The target is the excreted virulence factor EspC (type VII ESX diderm) from Micrococcus terreus.

Target sequence: MPTINYQAVFTFLDRVDPVVLDMPEDKVAVEDAVADLKLAFGTTACAGRTESAGADNLGPALMDVIVQCENLAAGTREAATHWQAGDREMAVRAESQAVE

Starting minibinder sequence: MSKKKKAKKLKKKAKTPKDRALVALEIIRIYLKGFDETIEWLGELGAKKAKKKISKALKMIESNVS

In silico complex, binder last:
């Protein structure tokens, strides 16, 4: 049975968490840049198309990415925690049997 | 250099409406590259559909600059 290296998983997740935490701010920065692009087009039809592409396509896609990254990181941490707890439970059970 | 510092530096150079549009688009590209890199860290399978949507939205925005 392969040994799960849960410590390496926790170390990786500790590096990922701050990056994911910053993603909403990065989304705001993208939205601000789209607004700047819209303003650069002034009253042209391109301004409307830019606003629509940002609001209808890019914004929702970025929200999807953020949610998926949050869920993957949290889910992976929860799974690793369960692996760790399961290993402890098995070790305790084996020790109890040996005493008998 | 951080994405925020790069963006600030780029904004200072924009003088014409065309320059402002090109700078805004470059800022969008910088931040979207960051999202792509984070997706790669966590594995492509879970985020592949969202990656396609981002690429499509960027192409729509780029067509307005030409």
């Amino acid at each position: 049975m392969p040994t799960i290296n849960y410590q390496a998983v926790f170390t990786f997740l500790d590096r990922v968490d701050p990056v994911v935490l910053d993603m909403p701010e990065d989304k705001v920065a993208v939205e601000d840049a789209v607004a700047d692009l819209k303003l650069a087009f002034g009253t042209t039809a391109c301004a409307g198309r830019t606003e629509s592409a940002g609001a209808d396509n890019l914004g929702p896609a970025l929200m999807d990415v953020i949610v998926q990254c949050e869920n993957l990181a949290a889910g992976t941490r929860e799974a690793a925690t369960h692996w760790q707890a399961g290993d402890r439970e098995m070790a305790v059970r084996a020790e109890s049997q040996a005493v008998e | 250099m951080s994405k925020k510092k790069k963006a600030k530096k780029l904004k200072k150079k924009a003088k014409t409406p065309k320059d402002r549009a090109l700078v805004a688009l470059e800022i969008i590209r910088i931040y979207l590259k960051g999202f792509d890199e984070t997706i790669e860290w966590l594995g492509e399978l879970g985020a592949k559909k969202a990656k396609k949507k981002i690429s499509k939205a960027l192409k729509m925005i780029e067509s307005n600059v030409s």

All structures and effects on binding described here were predicted by computer, and none was measured.

## Variant 1: A50L, N64L

In the binder's third helix, Ala50 touched the target's Val65, while Asn64 lay against its Phe41 and Cys46 and hydrogen-bonded to Arg49 and Thr50. The binder with both swaps was a stronger predicted hit than the starting design and became the parent.

Leu50 reached the target's Asp64 and Gln68 as well as Val65. Leu64 gave up the hydrogen bonds and Cys46 but stayed against Phe41, Arg49 and Thr50. Added nonpolar surface probably outweighed the lost bonds, though neither swap was tested alone.

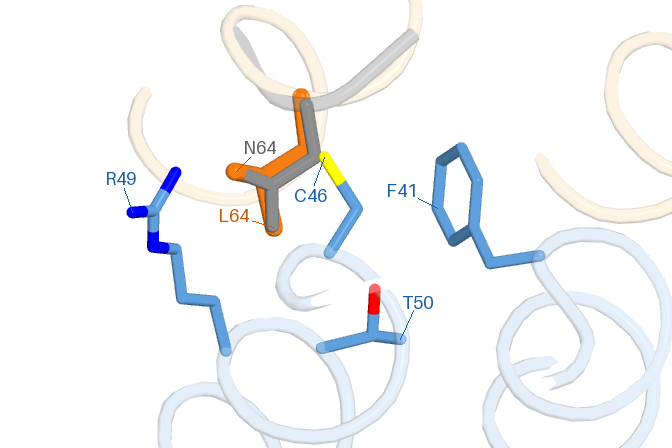
N64L beside the target's Phe41, Cys46, Arg49 and Thr50, with the old side chain gray, the new one orange and target residues blue. Only one of the repeated predictions is pictured each time, with dashes for its possible hydrogen bonds; the discussion ignores those that don't recur across predictions.

## Variant 2: T38A, I54L, M60E

Thr38, in the binder's second helix, contacted the target's Val19 and Met23. In the third, Ile54 met the target's Leu62, and Met60 its Ala53 and Asn57. With these swaps in place, predicted binding rose, and all three were carried forward.

Ala38 only grazed the target, Leu54 kept Leu62, and Glu60 kept Ala53 while hydrogen-bonding to Asn57. The binder's Trp41 also gained the target's Val20 and Cys69. The new bond may have helped, as may the room left by alanine.

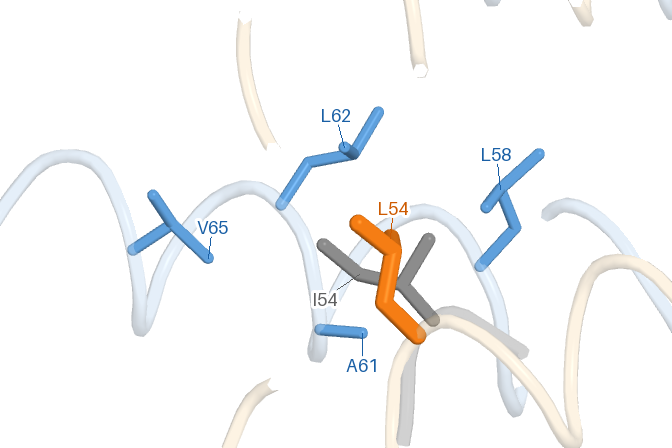
I54L among the target's Leu58, Ala61, Leu62 and Val65.

## Variant 3: A47L, S63D

Neither Ala47 nor Ser63, both in the binder's third helix, had a steady target contact. Taken together, the swaps appeared to disfavor binding strongly in the prediction, and the parent was kept.

Leu47 reached the target's Gln68, while Asp63 stayed out of contact. However, the binder's Leu42 lost Gln68, and Trp41 lost the target's Val20 and Cys69. The bulkier leucine may have displaced its neighbors, so a new contact need not be a net gain.

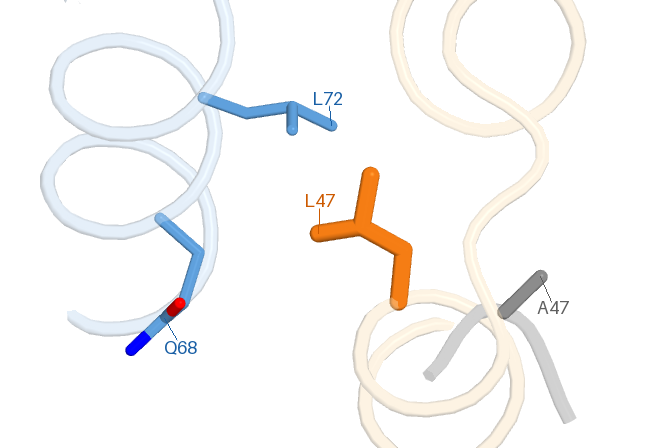
A47L near the target's Gln68 and Leu72.

## Variant 4: F35R, I39V

In the binder's second helix, Phe35 nestled among the target's Met23, Asp26, Lys27, Leu62, Val65 and Ile66, and Ile39 touched Val65. Adding these swaps was expected to make binding much weaker, and both were dropped.

Arg35 found no steady partner, and Val39 merely brushed the target's Met23. A charged side chain was probably a poor match for this largely hydrophobic pocket, although shortening residue 39 may also have cost something.

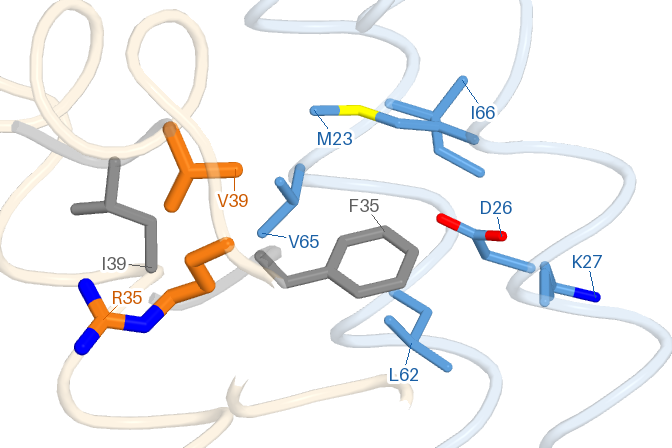
F35R and I39V with the target's Met23, Asp26, Lys27, Leu62, Val65 and Ile66.

## Variant 5: I27D, L50V, K53Y

The binder's Ile27 rested on the target's Ala33, and Leu50 on its Asp64 and Val65. Lys53 touched the target's Ala61 and formed a salt bridge with Asp64. Bearing these substitutions, the binder was predicted to bind far less strongly, so the parent stayed.

The complex could not be modelled with confidence, leaving the new contacts unknown. Plausible costs were a charge at a nonpolar contact, a shorter side chain at 50 and removal of the salt bridge.

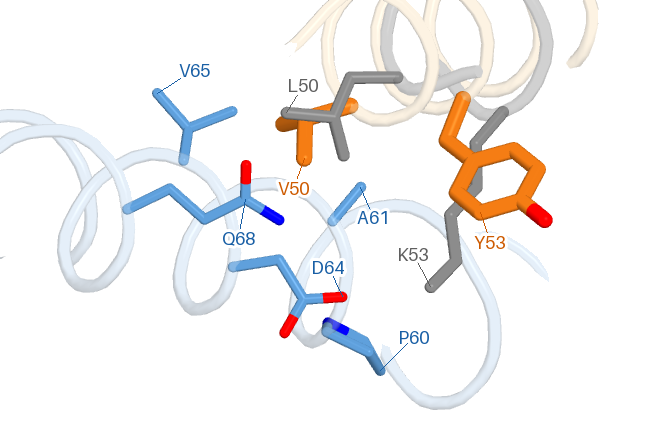
L50V and K53Y near the target's Pro60, Ala61, Asp64, Val65 and Gln68.

## Variant 6: R20H, L64F

The binder's Arg20 skimmed the target's Ala40, while Leu64 lay against its Phe41, Arg49 and Thr50. This variant was a comparable predicted hit to the parent and did not replace it.

His20 remained peripheral. Phe64 kept the leucine's partners and added the target's Ala53, suggesting that the site had room for a ring but gained little from it.

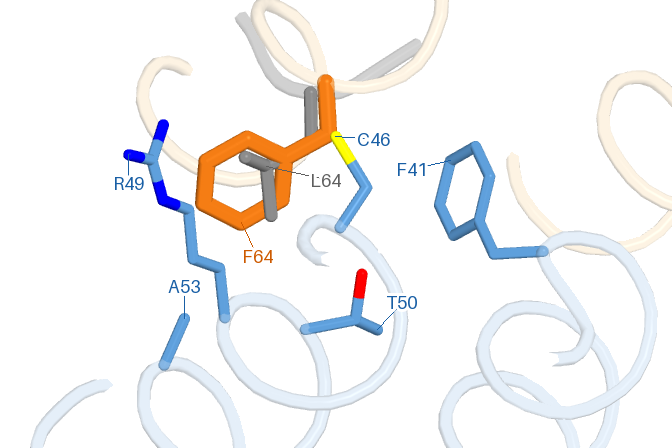
L64F beside the target's Phe41, Cys46, Arg49, Thr50 and Ala53.

## Variant 7: A7V, Y31M, E60V

Ala7, in the binder's first helix, had no steady partner. Tyr31, in the second, covered the target's Asp26, Ala29 and Val30, and Glu60 touched its Ala53 and bonded to Asn57. With the swaps in place, computed binding fell sharply, and none was kept.

Val7 stayed out of contact and Met31 retained the tyrosine's partners. Val60 lost the hydrogen bond, and the salt bridge from the binder's Lys11 to the target's Asp36 disappeared. Those polar losses may have mattered, as may the missing aromatic ring.

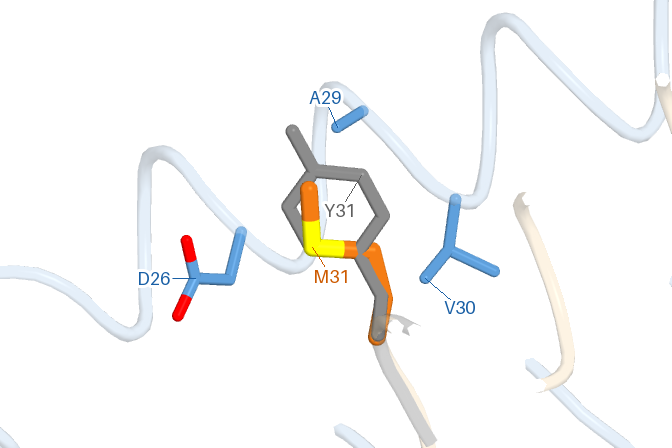
Y31M against the target's Asp26, Ala29 and Val30.

## Variant 8: I28W, E60Y

Ile28, in the binder's second helix, sat against the target's Ala33 and Val34, while Glu60 again held Ala53 and Asn57. Together, the swaps appeared strongly unfavorable to predicted binding and were discarded.

Trp28 contacted the target's Val30 instead, and the binder's Leu32 lost the target's Leu58 and Leu62. Tyr60 kept only Ala53. Tryptophan was probably too large for this closely fitted spot, with the lost hydrogen bond a possible further cost.

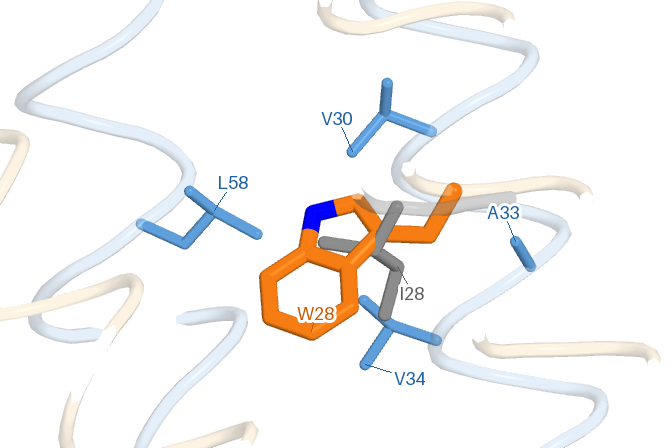
I28W among the target's Val30, Ala33, Val34 and Leu58.

## Variant 9: W41M, V65L

Trp41, in the binder's second helix, spanned the target's Phe12, Val16, Val19, Val20 and Cys69. The binder's Val65, near its C-terminus, touched the target's Leu37. Adding the swaps was expected to weaken binding, and the parent was retained.

Met41 held only Val16, while Leu65 kept Leu37 and added the target's Phe41. Losing the ring's broad coverage may have hurt in this setting, but the larger residue at 65 could also have been responsible.

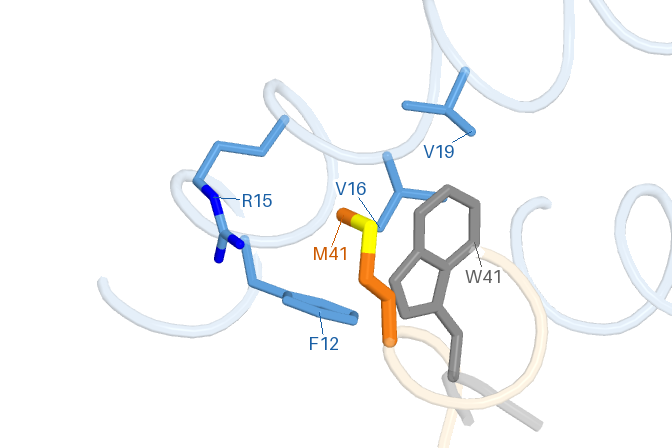
W41M by the target's Phe12, Arg15, Val16 and Val19, with the old binder laid onto the new pose.

## Variant 10: Y31N, I61L

The binder's Tyr31 lay over the target's Asp26, Ala29 and Val30, and Ile61, in the third helix, met its Leu58. Bearing these substitutions, the binder was modelled as binding less strongly, and neither was adopted.

Asn31 lost Val30, and Leu61 turned toward the target's Leu37, Thr50 and Ala53. The binder's Leu32 also lost Leu58, and Glu60 its hydrogen bond. The smaller residue at 31 and the reshaped one at 61 may each have disturbed the fit.

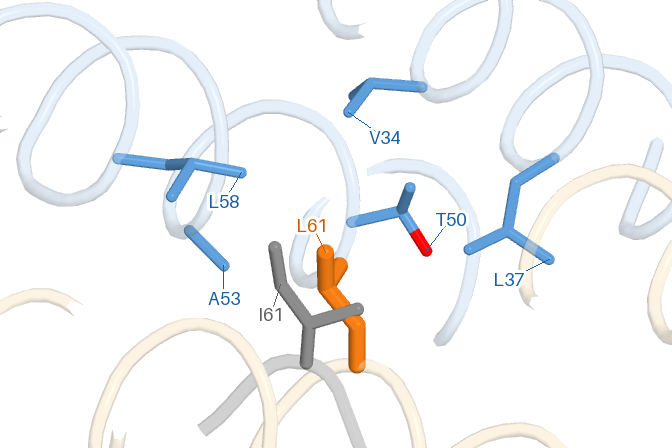
I61L among the target's Val34, Leu37, Thr50, Ala53 and Leu58.

## Variant 11: A21N, I27L, I61V

The binder's Ala21 lightly touched the target's Leu37 and Ala40, Ile27 met its Ala33, and Ile61 its Leu58. This variant was a far weaker predicted hit than the parent and was set aside.

Asn21 settled against Leu37, but Leu27 and Val61 made only glancing contacts. The binder's Lys11 lost its salt bridge, and Leu32 again lost Leu58. Even conservative swaps seemed able to loosen packing that depended on isoleucine's shape.

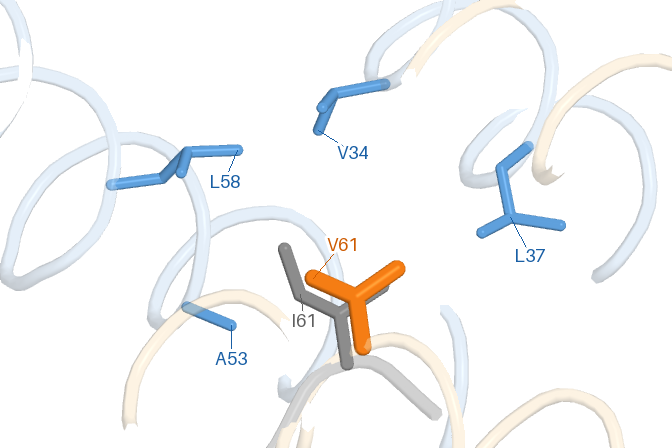
I61V near the target's Val34, Leu37, Ala53 and Leu58.

## Variant 12: F35I, E60L

The binder's Phe35 filled the pocket around the target's Met23 and Leu62, and Glu60 hydrogen-bonded to its Asn57. With these swaps in place, predicted binding fell steeply, leaving the parent unchanged.

Ile35 only grazed the target's Asp26, Leu62 and Val65. Leu60 touched Ala53 and Asn57, but its side chain could not hydrogen-bond. Hydrophobicity alone was apparently not enough, though the loss could not be divided between the positions.

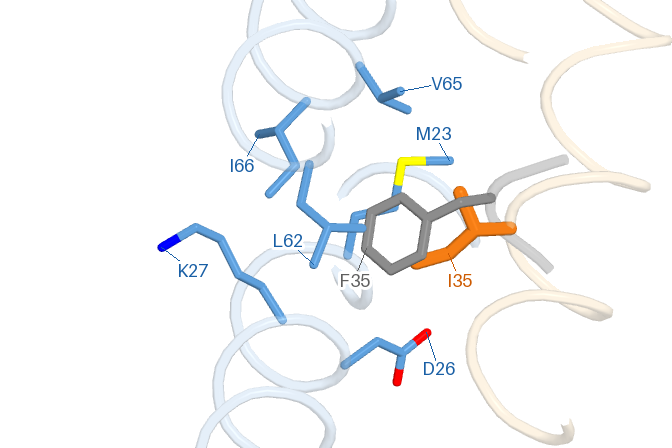
F35I with the target's Met23, Asp26, Lys27, Leu62, Val65 and Ile66.

## Variant 13: K3R, L42A

Lys3, in the binder's first helix, formed a salt bridge with the target's Asp26. Leu42, in the second, contacted its Gln68, Cys69 and Leu72. Taken together, the swaps appeared to disfavor computed binding heavily and were dropped.

Arg3 preserved the bridge, whereas Ala42 kept just a faint contact with Leu72. The gap left by the leucine was the likelier cause.

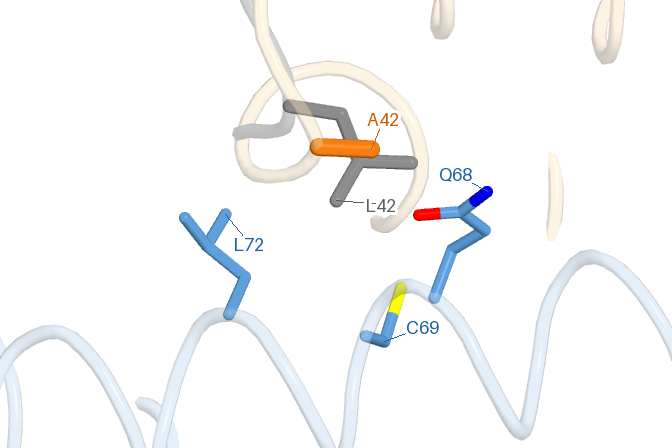
L42A near the target's Gln68, Cys69 and Leu72.

## Variant 14: A24S, E26D, Y31I

In the binder's second helix, Ala24 sat against the target's Asp36 and Leu37, Glu26 had no steady partner, and Tyr31 covered the target's Asp26, Ala29 and Val30. Adding these swaps was expected to make binding much weaker, so the parent stayed.

Ser24 kept only Leu37, the binder's new Asp26 remained out of contact, and Ile31 retained the tyrosine's partners. These modest changes did not explain so large a drop. All three new residues favor helices less than alanine or glutamate does, so a less stable helix was one possibility.

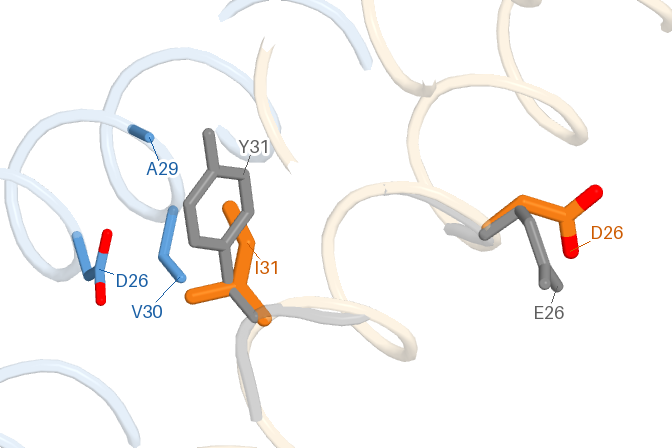
Y31I and E26D with the target's Asp26, Ala29 and Val30.

## Variant 15: F35P, W41M

The binder's Phe35 occupied the pocket around the target's Met23 and Leu62, and Trp41 spread from its Phe12 to Val20 and across to Cys69. Bearing both substitutions, the binder was predicted to bind more strongly and became the new parent.

Pro35 kept the target's Met23, Asp26 and Leu62, and Met41 touched its Arg15 and Val16. The binder's Leu32, Glu37 and Ala38 gained the target's Val30, Val19 and Met23, respectively, although Tyr31 and Leu42 lost some contacts.

Proline usually disrupts a helix, but here a bend may have helped the helix settle against the target. Since W41M had also appeared in the less favorable variant 9, its effect could have depended on the accompanying swap.

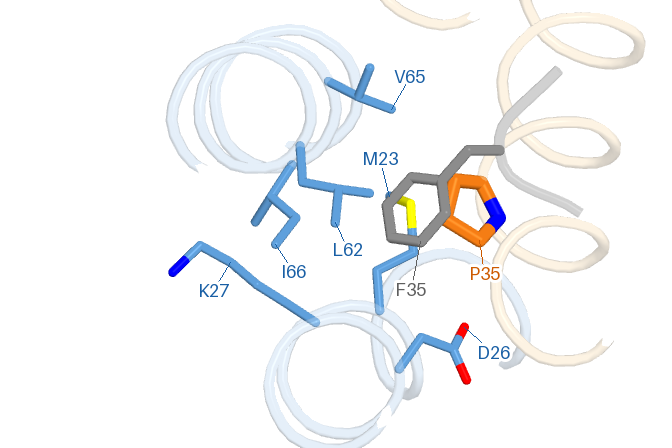
F35P with the target's Met23, Asp26, Lys27, Leu62, Val65 and Ile66.

## Variant 16: Y31G, P35F

In the new parent, Tyr31 touched the target's Asp26 and Ala29, and Pro35 its Met23, Asp26 and Leu62. The binder with these swaps was a much weaker predicted hit, and neither was kept.

Phe35 recovered its former partners, but Gly31 hardly reached the target, and the binder's Leu32 lost the target's Val30 and Leu62. Glycine probably removed useful surface and loosened the helix, although undoing the proline may have contributed.

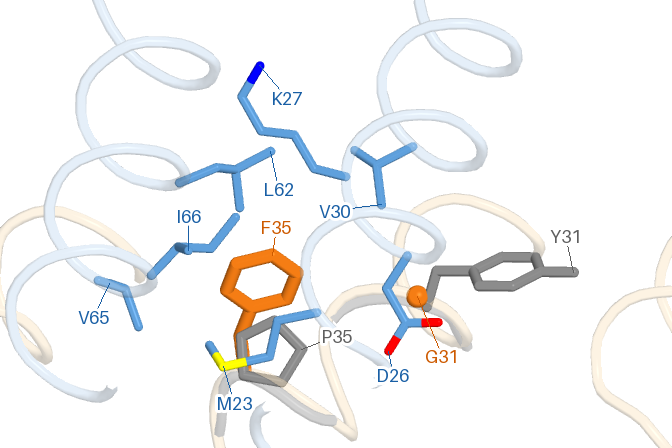
P35F and Y31G with the target's Met23, Asp26, Lys27, Val30, Leu62, Val65 and Ile66.

## What the predictions favored

The best design was variant 15, carrying F35P, T38A, W41M, A50L, I54L, M60E and N64L. It had a confidently modelled interface and was predicted to bind far better than the starting design.

Final sequence: MSKKKKAKKLKKKAKTPKDRALVALEIIRIYLKGPDEAIEMLGELGAKKLKKKLSKALKEIESLVS

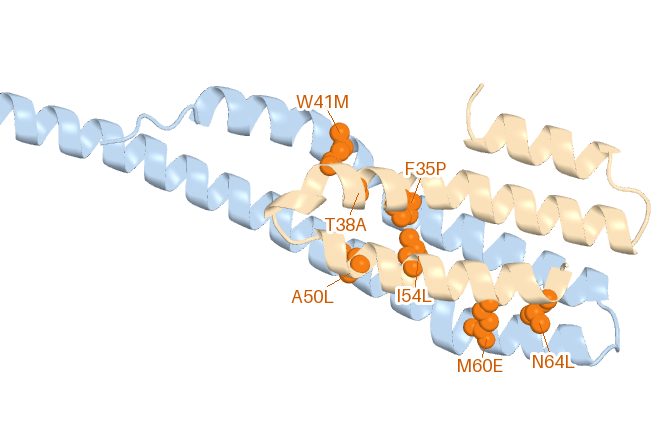
The whole final complex, with the target pale blue, the binder pale orange and side chains that differ from the start as orange spheres.

The predictions favored a mostly hydrophobic face on the binder's second and third helices. In the second, Ala24, Ile27, Ile28 and Leu32 fitted the target's surface around Val30, Ala33, Leu37 and Leu58, while Leu42 covered Phe12, Val16 and Cys69. Every variant that replaced Tyr31 fared worse. Position 35 accommodated phenylalanine or, alongside Met41 and Ala38, proline.

In the third helix, the favored binder residues were leucine at 50 and 54, facing the target's Val65 and Leu62, isoleucine at 61 against Leu58, and leucine or phenylalanine at 64 against Phe41. Polar anchors completed the interface: the binder's Lys3, Lys11 and Lys53 paired with the target's Asp26, Asp36 and Asp64, and Glu60 hydrogen-bonded to Asn57.

The predictions argued against charge at binder positions 27 and 35, extra bulk at 28 and 47, smaller side chains at 31, 42 and 61, and giving up the hydrogen bond at 60. Because every variant combined swaps, each of these preferences remained an inference.